Biochemist: The target is a DksA C4-type domain-containing protein from a Patescibacteria bacterium, possibly just one domain of it, and the binder is a nanobody.

Target sequence: MPEIIVDLPPSFKAPEVDAVLDKIFGRSRTKSIKDATCIKCEDTDLSFKDELSVIEYSISGLCQTCQDDLFGDE

Starting nanobody: DVQLVESGGGLVNPGGSLRLSCAASGRTVSKYLMGWFRQAPGKEREFVVAITSDGITYDAVSLEGRFTISRDNAKNTVYLQINSLRPEDTAVYYCASLRGFLGLFQKNPDAADYWGQGTLVTVSS

In silico complex, binder last:
């Protein structure tokens, strides 16, 4: 799939989001999403349980497993 | 139900330090994304610092590392340590439990986010 995110919410600028995630994970958000990999674990098998999880990946680059681990999803 | 109660705000001198507390009930702080935000008069609420369930912390770059988040899992409490206080740090500080980076960057009403009522920090000029 091509890039999923073009614009970010009005509350944050794209450079700010990229800086936060680069600081946390040491990887580029946009490159991870472009390469269809997880920003945290680098897994390329990107299956998601629901639409909200897909949207989260398009923002953070986190795969389903990492989302569950980091955010305590029920 | 989830409740977040902030405390520890007050009047402080420039250059001072302050520790805010966020006591949580209805949710275990070590299992969720927990964060601190602030809102100065006439400004939009802004992100300060957060800690993920596995203990990764991150802060807003513009705050120059003066804000540190920690937690005490036995007390189910999250803390904000504010150092080298400046007049521009005057704000109401909010504790939050968020549903990931989506909730942080876009406040989605359907994303089950929980907020405290805030605690006021005033830094004298």
């Amino acid at each position: 799939m091509p890039e999923i995110i073009v614009d970010l919410p009005p509350s944050f600028k794209a450079p700010e989001v990229d800086a936060v995630l680069d600081k946390i994970f040491g990887r580029s958000r946009t490159k991870s999403i472009k390469d269809a990999t997880c920003i945290k674990c680098e897994d390329t098998d990107l299956s998601f349980k629901d639409e909200l999880s897909v949207i989260e990946y398009s923002i953070s680059g986190l795969c389903q497993t990492c989302q569950d681990d980091l955010f305590g999803d029920e | 139900d989830v409740q977040l109660v902030e405390s520890g705000g007050g009047l402080v001198n420039p250059g001072g330090s302050l520790r805010l507390s966020c006591a949580a009930s209805g949710r275990t702080v070590s299992k969720y994304l927990m964060g601190w935000f602030r809102q100065a008069p006439g400004k939009e609420r802004e992100f300060v610092v957060a800690i993920t369930s596995d203990g990764i912390t991150y802060d807003a770059v513009s705050l120059e590392g003066r804000f540190t988040i920690s937690r005490d899992n036995a007390k189910n409490t999250v803390y904000l340590q504010i150092n080298s206080l400046r007049p521009e740090d005057t704000a109401v500080y909010y504790c939050a439990s968020l549903r990931g980076f989506l909730g942080l960057f876009q406040k989605n009403p359907d994303a089950a986010d929980y907020w405290g009522q805030g605690t006021l920090v005033t830094v004298s000029s």

What does the site look like?

Structural biologist: It is largely helical. The target offers hydrophobic side chains, including V17, V20, L21, I24, F25, I59, L70 and F71, alongside acidic ones such as E16, E56 and E74. Numbering is sequential along each chain and follows no antibody scheme. All structures and binding outcomes here are predictions, with no measurements behind them.

Biochemist: Take the starting nanobody as the reference, to be replaced whenever a mutant does better. What happens with S53I in CDR2 plus G100F, F101K and F105V in CDR3?

Structural biologist: Predicted binding is reduced. In the reference, S53 hydrogen-bonds to the backbone of target D69 and L70, F101 nestles among target L21, I24, F25 and F71, and F105 meets target F12, V17 and I59. G100 makes little contact. The mutant cannot be placed reliably. A charge in F101's greasy pocket is a plausible cause, but the mutations aren't separated.

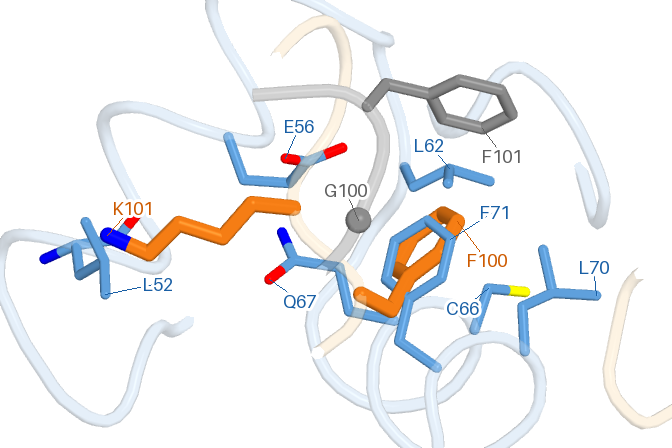
F101K and G100F laid onto the reference pose near target E56, L62 and F71, with old side chains gray, new ones orange and target residues blue. In every panel, a dashed line is a polar contact in that particular model; the description keeps to bonds found in a majority of the models.

Biochemist: What about R27D, D59W and F101M?

Structural biologist: Computed binding goes down, and no trustworthy complex emerges. Binder R27 and D59 only graze target E74 and K23, respectively. Flexible methionine may fill the pocket less well than F101's ring, although the other mutations could contribute.

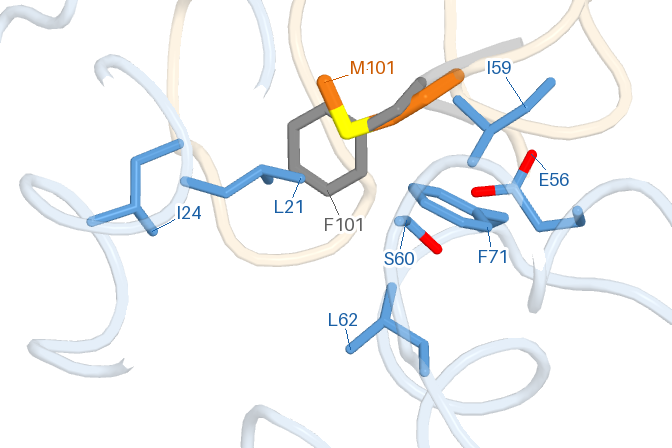
F101M with target L21, I24, E56 and F71.

Biochemist: And Y32L, Y58K and R99H, one in each CDR?

Structural biologist: Predicted binding is essentially unchanged, so the reference stays. L32 loses the tyrosine's contacts with target G72 and E74. K58 trades packing on target V20 and I24 for a salt bridge to E16, while H99 still meets target L52. The binder shifts, losing S53's hydrogen bonds and gaining one from R27 to the backbone of target F71. Gains and losses may cancel.

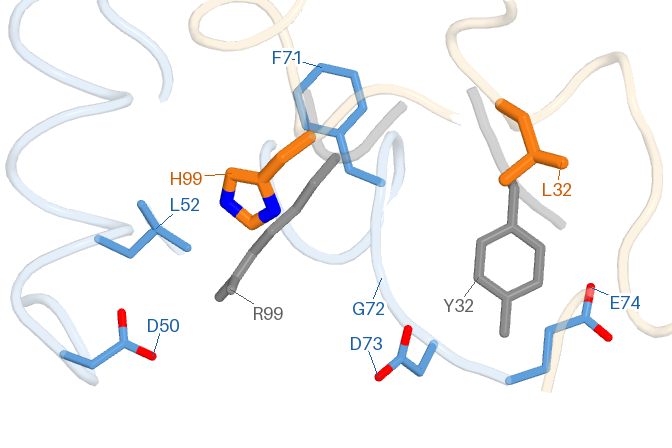
Y32L and R99H with target L52, G72 and E74.

Biochemist: What does D54Q in CDR2 do alone?

Structural biologist: Computed binding holds about level. The salt bridge to target K40 disappears, glutamine just brushes target D69, and binder F105 leaves target F12. That bridge seems dispensable, perhaps because pairing charges costs them favorable contact with water.

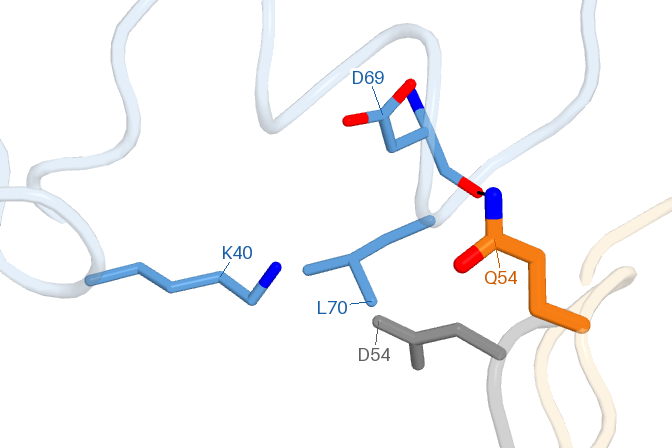
D54Q with target K40, D69 and L70.

Biochemist: And F101R?

Structural biologist: Predicted binding is reduced, with no dependable placement. This isolates position 101, where phenylalanine lies against target L21, I24, F25, L62 and F71. I infer that such hydrophobic surroundings cannot compensate for burying arginine's charge.

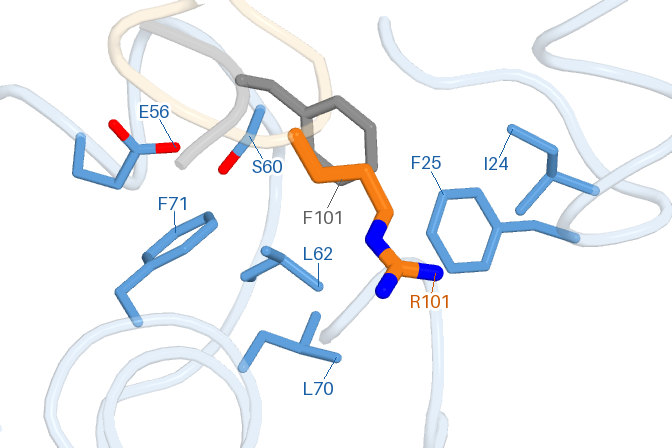
F101R with target I24, F25, E56 and F71.

Biochemist: How do S53A, Y58I, F101L and L102T fare together?

Structural biologist: Predicted binding is improved, and this mutant becomes the reference. A53 loses serine's side-chain hydrogen bonds but keeps the backbone bond to target L70. I58 retains target I24, though not V20. L101 touches less than phenylalanine, but still meets target S60 and F71 and keeps its backbone bond to E56. T102 gives up target I55, keeps I59, and adds a side-chain hydrogen bond to E56 beside its backbone one. A hydroxyl suits that carboxylate, but no single mutation can take the credit.

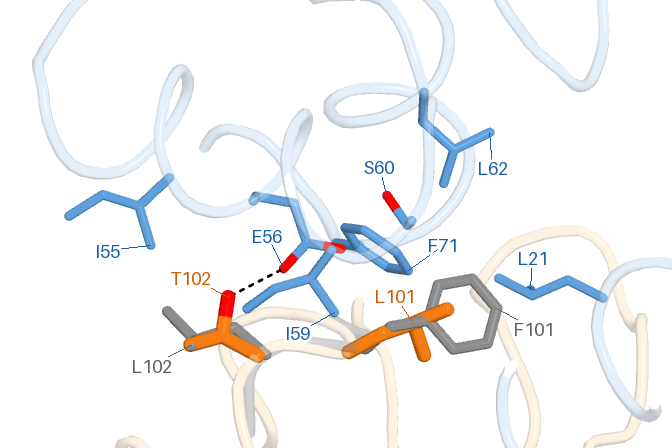
F101L and L102T with target E56, I59, S60 and F71.

Biochemist: From there, what about T52F, T102K and F105K?

Structural biologist: Computed binding drops, and the binding mode is uncertain. In the reference, T52 rests on target L70, T102 bonds to target E56, and F105 covers target V17 and V20. Lysines might seem natural against an acidic target, but here they replace a bonded hydroxyl and a hydrophobic ring, which may outweigh any attraction.

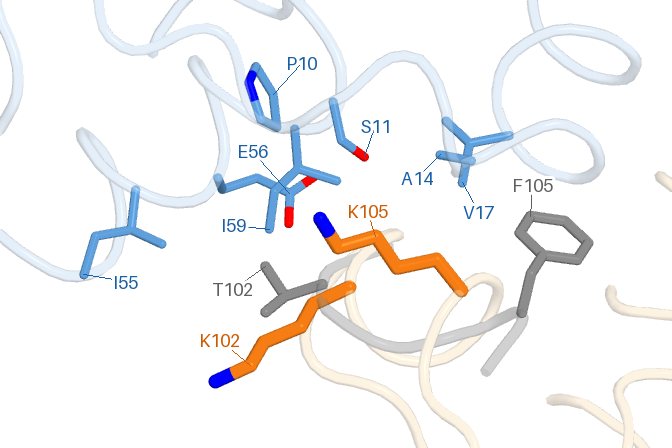
F105K and T102K with target V17, E56 and I59.

Biochemist: What about R99F by itself, in CDR3?

Structural biologist: Predicted binding is greatly reduced, leaving no credible arrangement of the complex. R99 hardly reaches target F71 in this reference, so its contacts don't explain a loss that large.

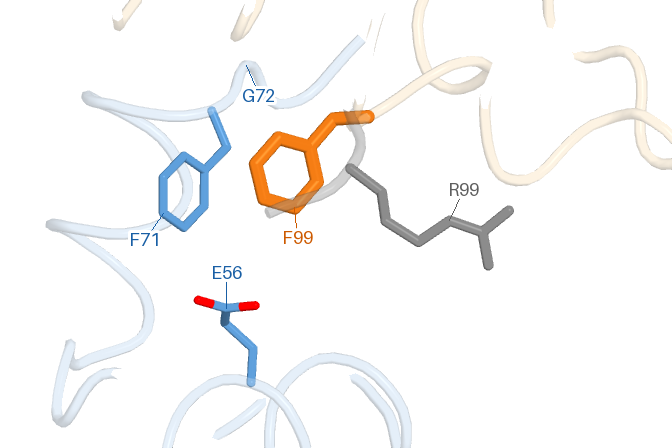
R99F laid onto the reference pose, with target E56, F71 and G72.

Biochemist: And R99F together with Y32T and A53Y?

Structural biologist: Computed binding goes down, again without a reliable pose. The mutant removes Y32's ring from beside target E74 and adds bulk where A53's backbone bonds to target L70. Either might hurt, but R99F alone could account for the loss.

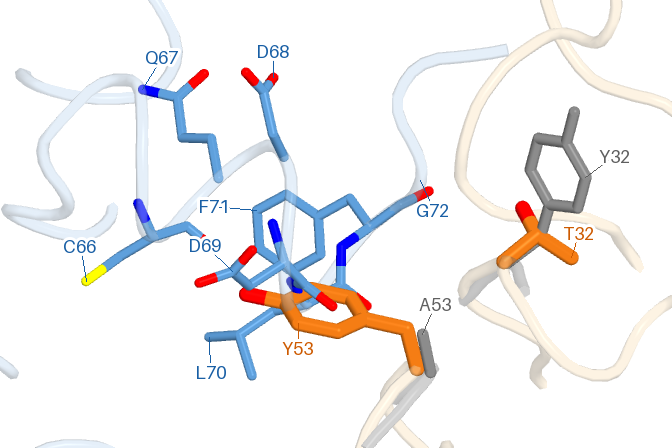
A53Y and Y32T laid onto the reference pose, with target D69, L70, F71 and G72.

Biochemist: What comes of L104I, F105Y and Q106G, all in CDR3?

Structural biologist: Computed binding goes up, making this the new reference. Y105 packs against target E16 and V17, where phenylalanine meets V17 and V20. Position 104 has no stable contact either way, and 106 only skims the target. As the binder shifts, L101 gains target L21 and I58 loses target I24. Tyrosine may suit a border between greasy and charged surface, and glycine may let the loop settle, but their shares are unknown.

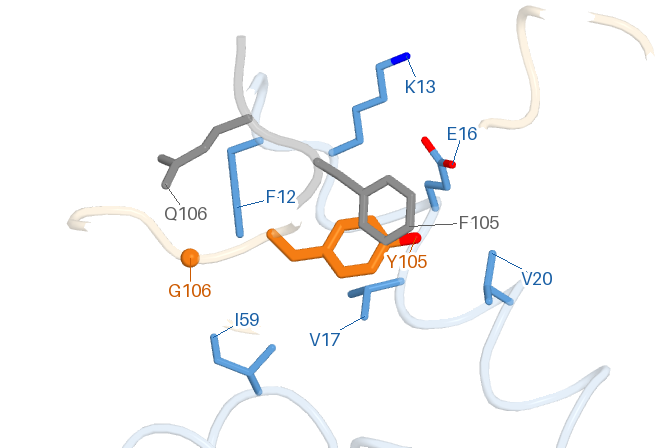
F105Y and Q106G with target E16, V17 and V20, the earlier binder laid onto the new pose.

Biochemist: How about T52S, A53V, I104W and Y105Q?

Structural biologist: Predicted binding is sharply reduced. S52 and V53 keep target L70, V53 adds target F71, and W104 reaches target V17. However, Q105 loses the ring's packing on target E16 and V17, and in the shifted pose L101 leaves target F71 and Y32 leaves target G72. The new contacts apparently don't replace the old ones.

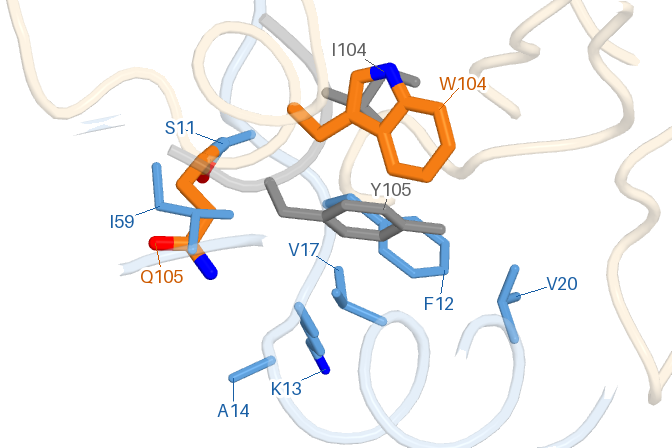
Y105Q and I104W with target A14, V17 and I59.

Biochemist: And P109H, further along CDR3?

Structural biologist: Predicted binding is about the same, so it isn't kept. Proline has a glancing contact with target P10, and histidine has nothing persistent. A salt bridge appears between binder R27 and target E74, without evident benefit.

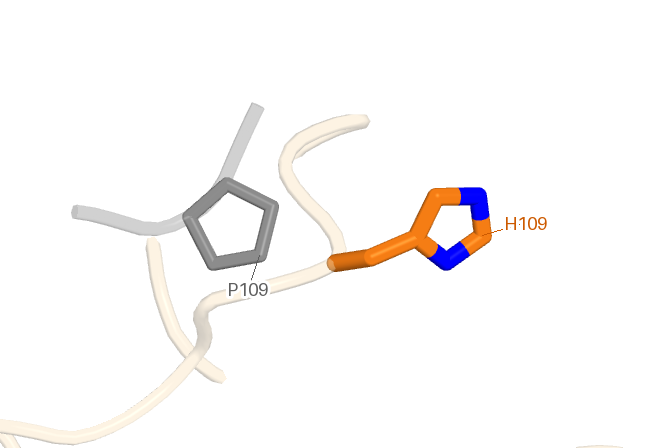
P109H, the earlier binder laid onto the new pose, with no target residue close enough to draw.

Biochemist: What do T52I, A53S, I56M and R99S give?

Structural biologist: Computed binding falls. I52 adds target F71 to L70, S53 regains hydrogen bonds to the backbone of target D69 and L70, and M56 keeps target I24. Meanwhile S99 loses target L52, the binder moves, and D54's bridge to target K40 breaks. The contacts identify no clear culprit, but extra hydrogen bonds evidently guarantee nothing.

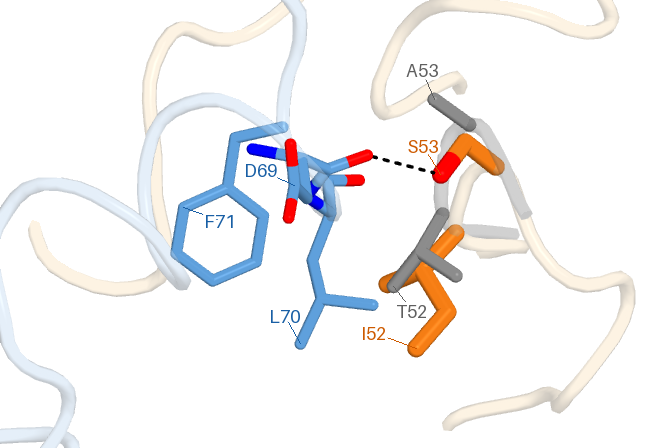
A53S and T52I with target D69, L70 and F71.

Biochemist: What about R99P?

Structural biologist: Predicted binding is effectively unchanged, and the reference stands. Proline gives up arginine's packing on target L52, while binder T102 loses its side-chain bond to target E56 and its contact with I59. None of these looks essential. Since proline is tolerated, the R99F result may reflect something about phenylalanine more than the loss of arginine, though the references differ.

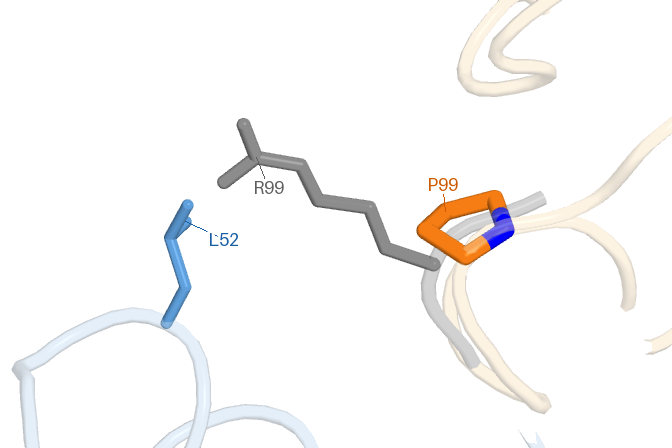
R99P with target L52.

Biochemist: And Y105G?

Structural biologist: Computed binding goes down. Glycine has no side chain to cover target E16 and V17, and the binder repositions, bringing its I56 against target F25. This single mutation suggests that tyrosine's packing matters, although a floppier loop could also contribute.

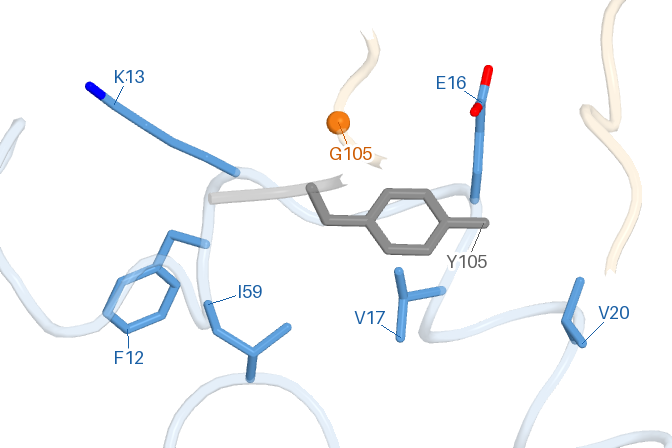
Y105G with target E16, V17 and V20.

Biochemist: What does T52W in CDR2 do?

Structural biologist: Predicted binding is improved, and the mutant takes over as reference. Threonine packs only against target L70, whereas tryptophan spans L21, I24, F25, L70 and F71. The pose adjusts, with I58 gaining target V20 and D54 losing its bridge to target K40. Here the credit belongs to one mutation, probably because the broad indole covers hydrophobic surface that threonine cannot reach. Phenylalanine, serine and isoleucine appear here only alongside other mutations, so their own effects are unknown.

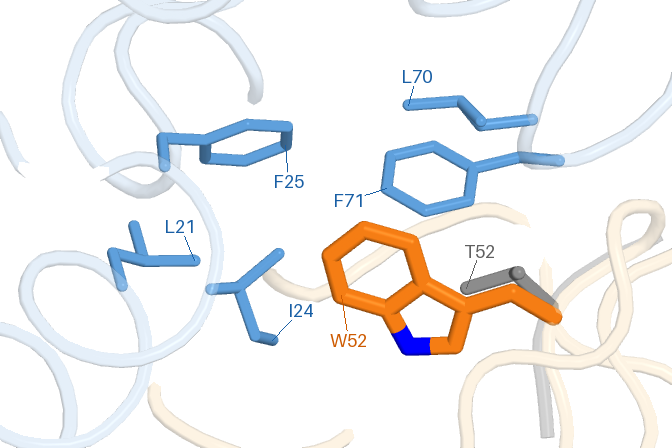
T52W with target L21, I24, F25, L70 and F71.

Biochemist: And Y32R, L33W, A53R and G106K?

Structural biologist: Computed binding goes down steeply. R32 exchanges packing on target G72 and E74 for a hydrogen bond to G72's backbone. W33 still touches target F71 but loses the backbone bond to it, R53 loses the backbone bond to target L70, and K106 makes scant contact. In the altered pose, W52 leaves target L21 and L101 leaves target F71. Bulk at 33 and 53 may pry the paired backbones apart, and a new salt bridge from binder R27 to target D73 doesn't compensate.

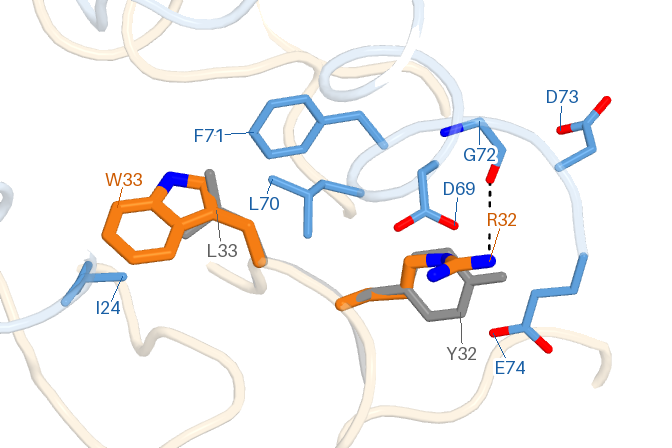
Y32R and L33W with target F71, G72 and E74, the earlier binder laid onto the new pose.

Biochemist: Which design comes out best overall?

Structural biologist: The one carrying T52W, S53A, Y58I, F101L, L102T, L104I, F105Y and Q106G. Its predicted binding is greatly improved over the start, with moderate confidence in the modelled interface.

Final nanobody: DVQLVESGGGLVNPGGSLRLSCAASGRTVSKYLMGWFRQAPGKEREFVVAIWADGITIDAVSLEGRFTISRDNAKNTVYLQINSLRPEDTAVYYCASLRGLTGIYGKNPDAADYWGQGTLVTVSS

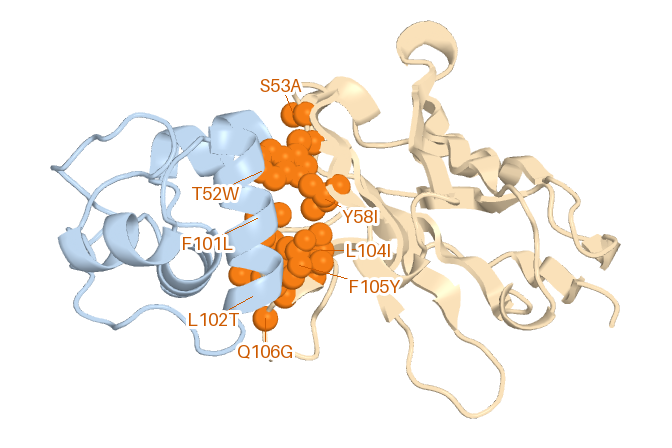
The whole final complex, target pale blue and binder pale orange, with side chains that differ from the start as orange spheres.

Biochemist: So what does this target want from a binder?

Structural biologist: The predictions favor hydrophobic coverage of target L21, I24, F25, L70 and F71, supplied by binder W52 and a nonpolar residue such as leucine at 101. Binder I56 and I58 extend that coverage over target I24 and V20. An aromatic residue at 105, here tyrosine, suits target E16 and V17, and Y32 lies along target G72 and E74. Single mutations support the roles of 52, 101 and 105 most directly.

Around that core, the favored design pairs the backbones of binder L33 and A53 with target F71 and L70, and bonds the backbones of 101 and 102 to target E56, which also accepts T102's hydroxyl.

The predictions argue against positive charge at binder 101, phenylalanine at 99 and stripping the side chain from 105. Less certainly, since the evidence comes from combined mutations, they disfavor bulk at 33 or 53 and lysine at 102 or 105. Despite the target's acidity, peripheral salt bridges appear to add little to predicted binding.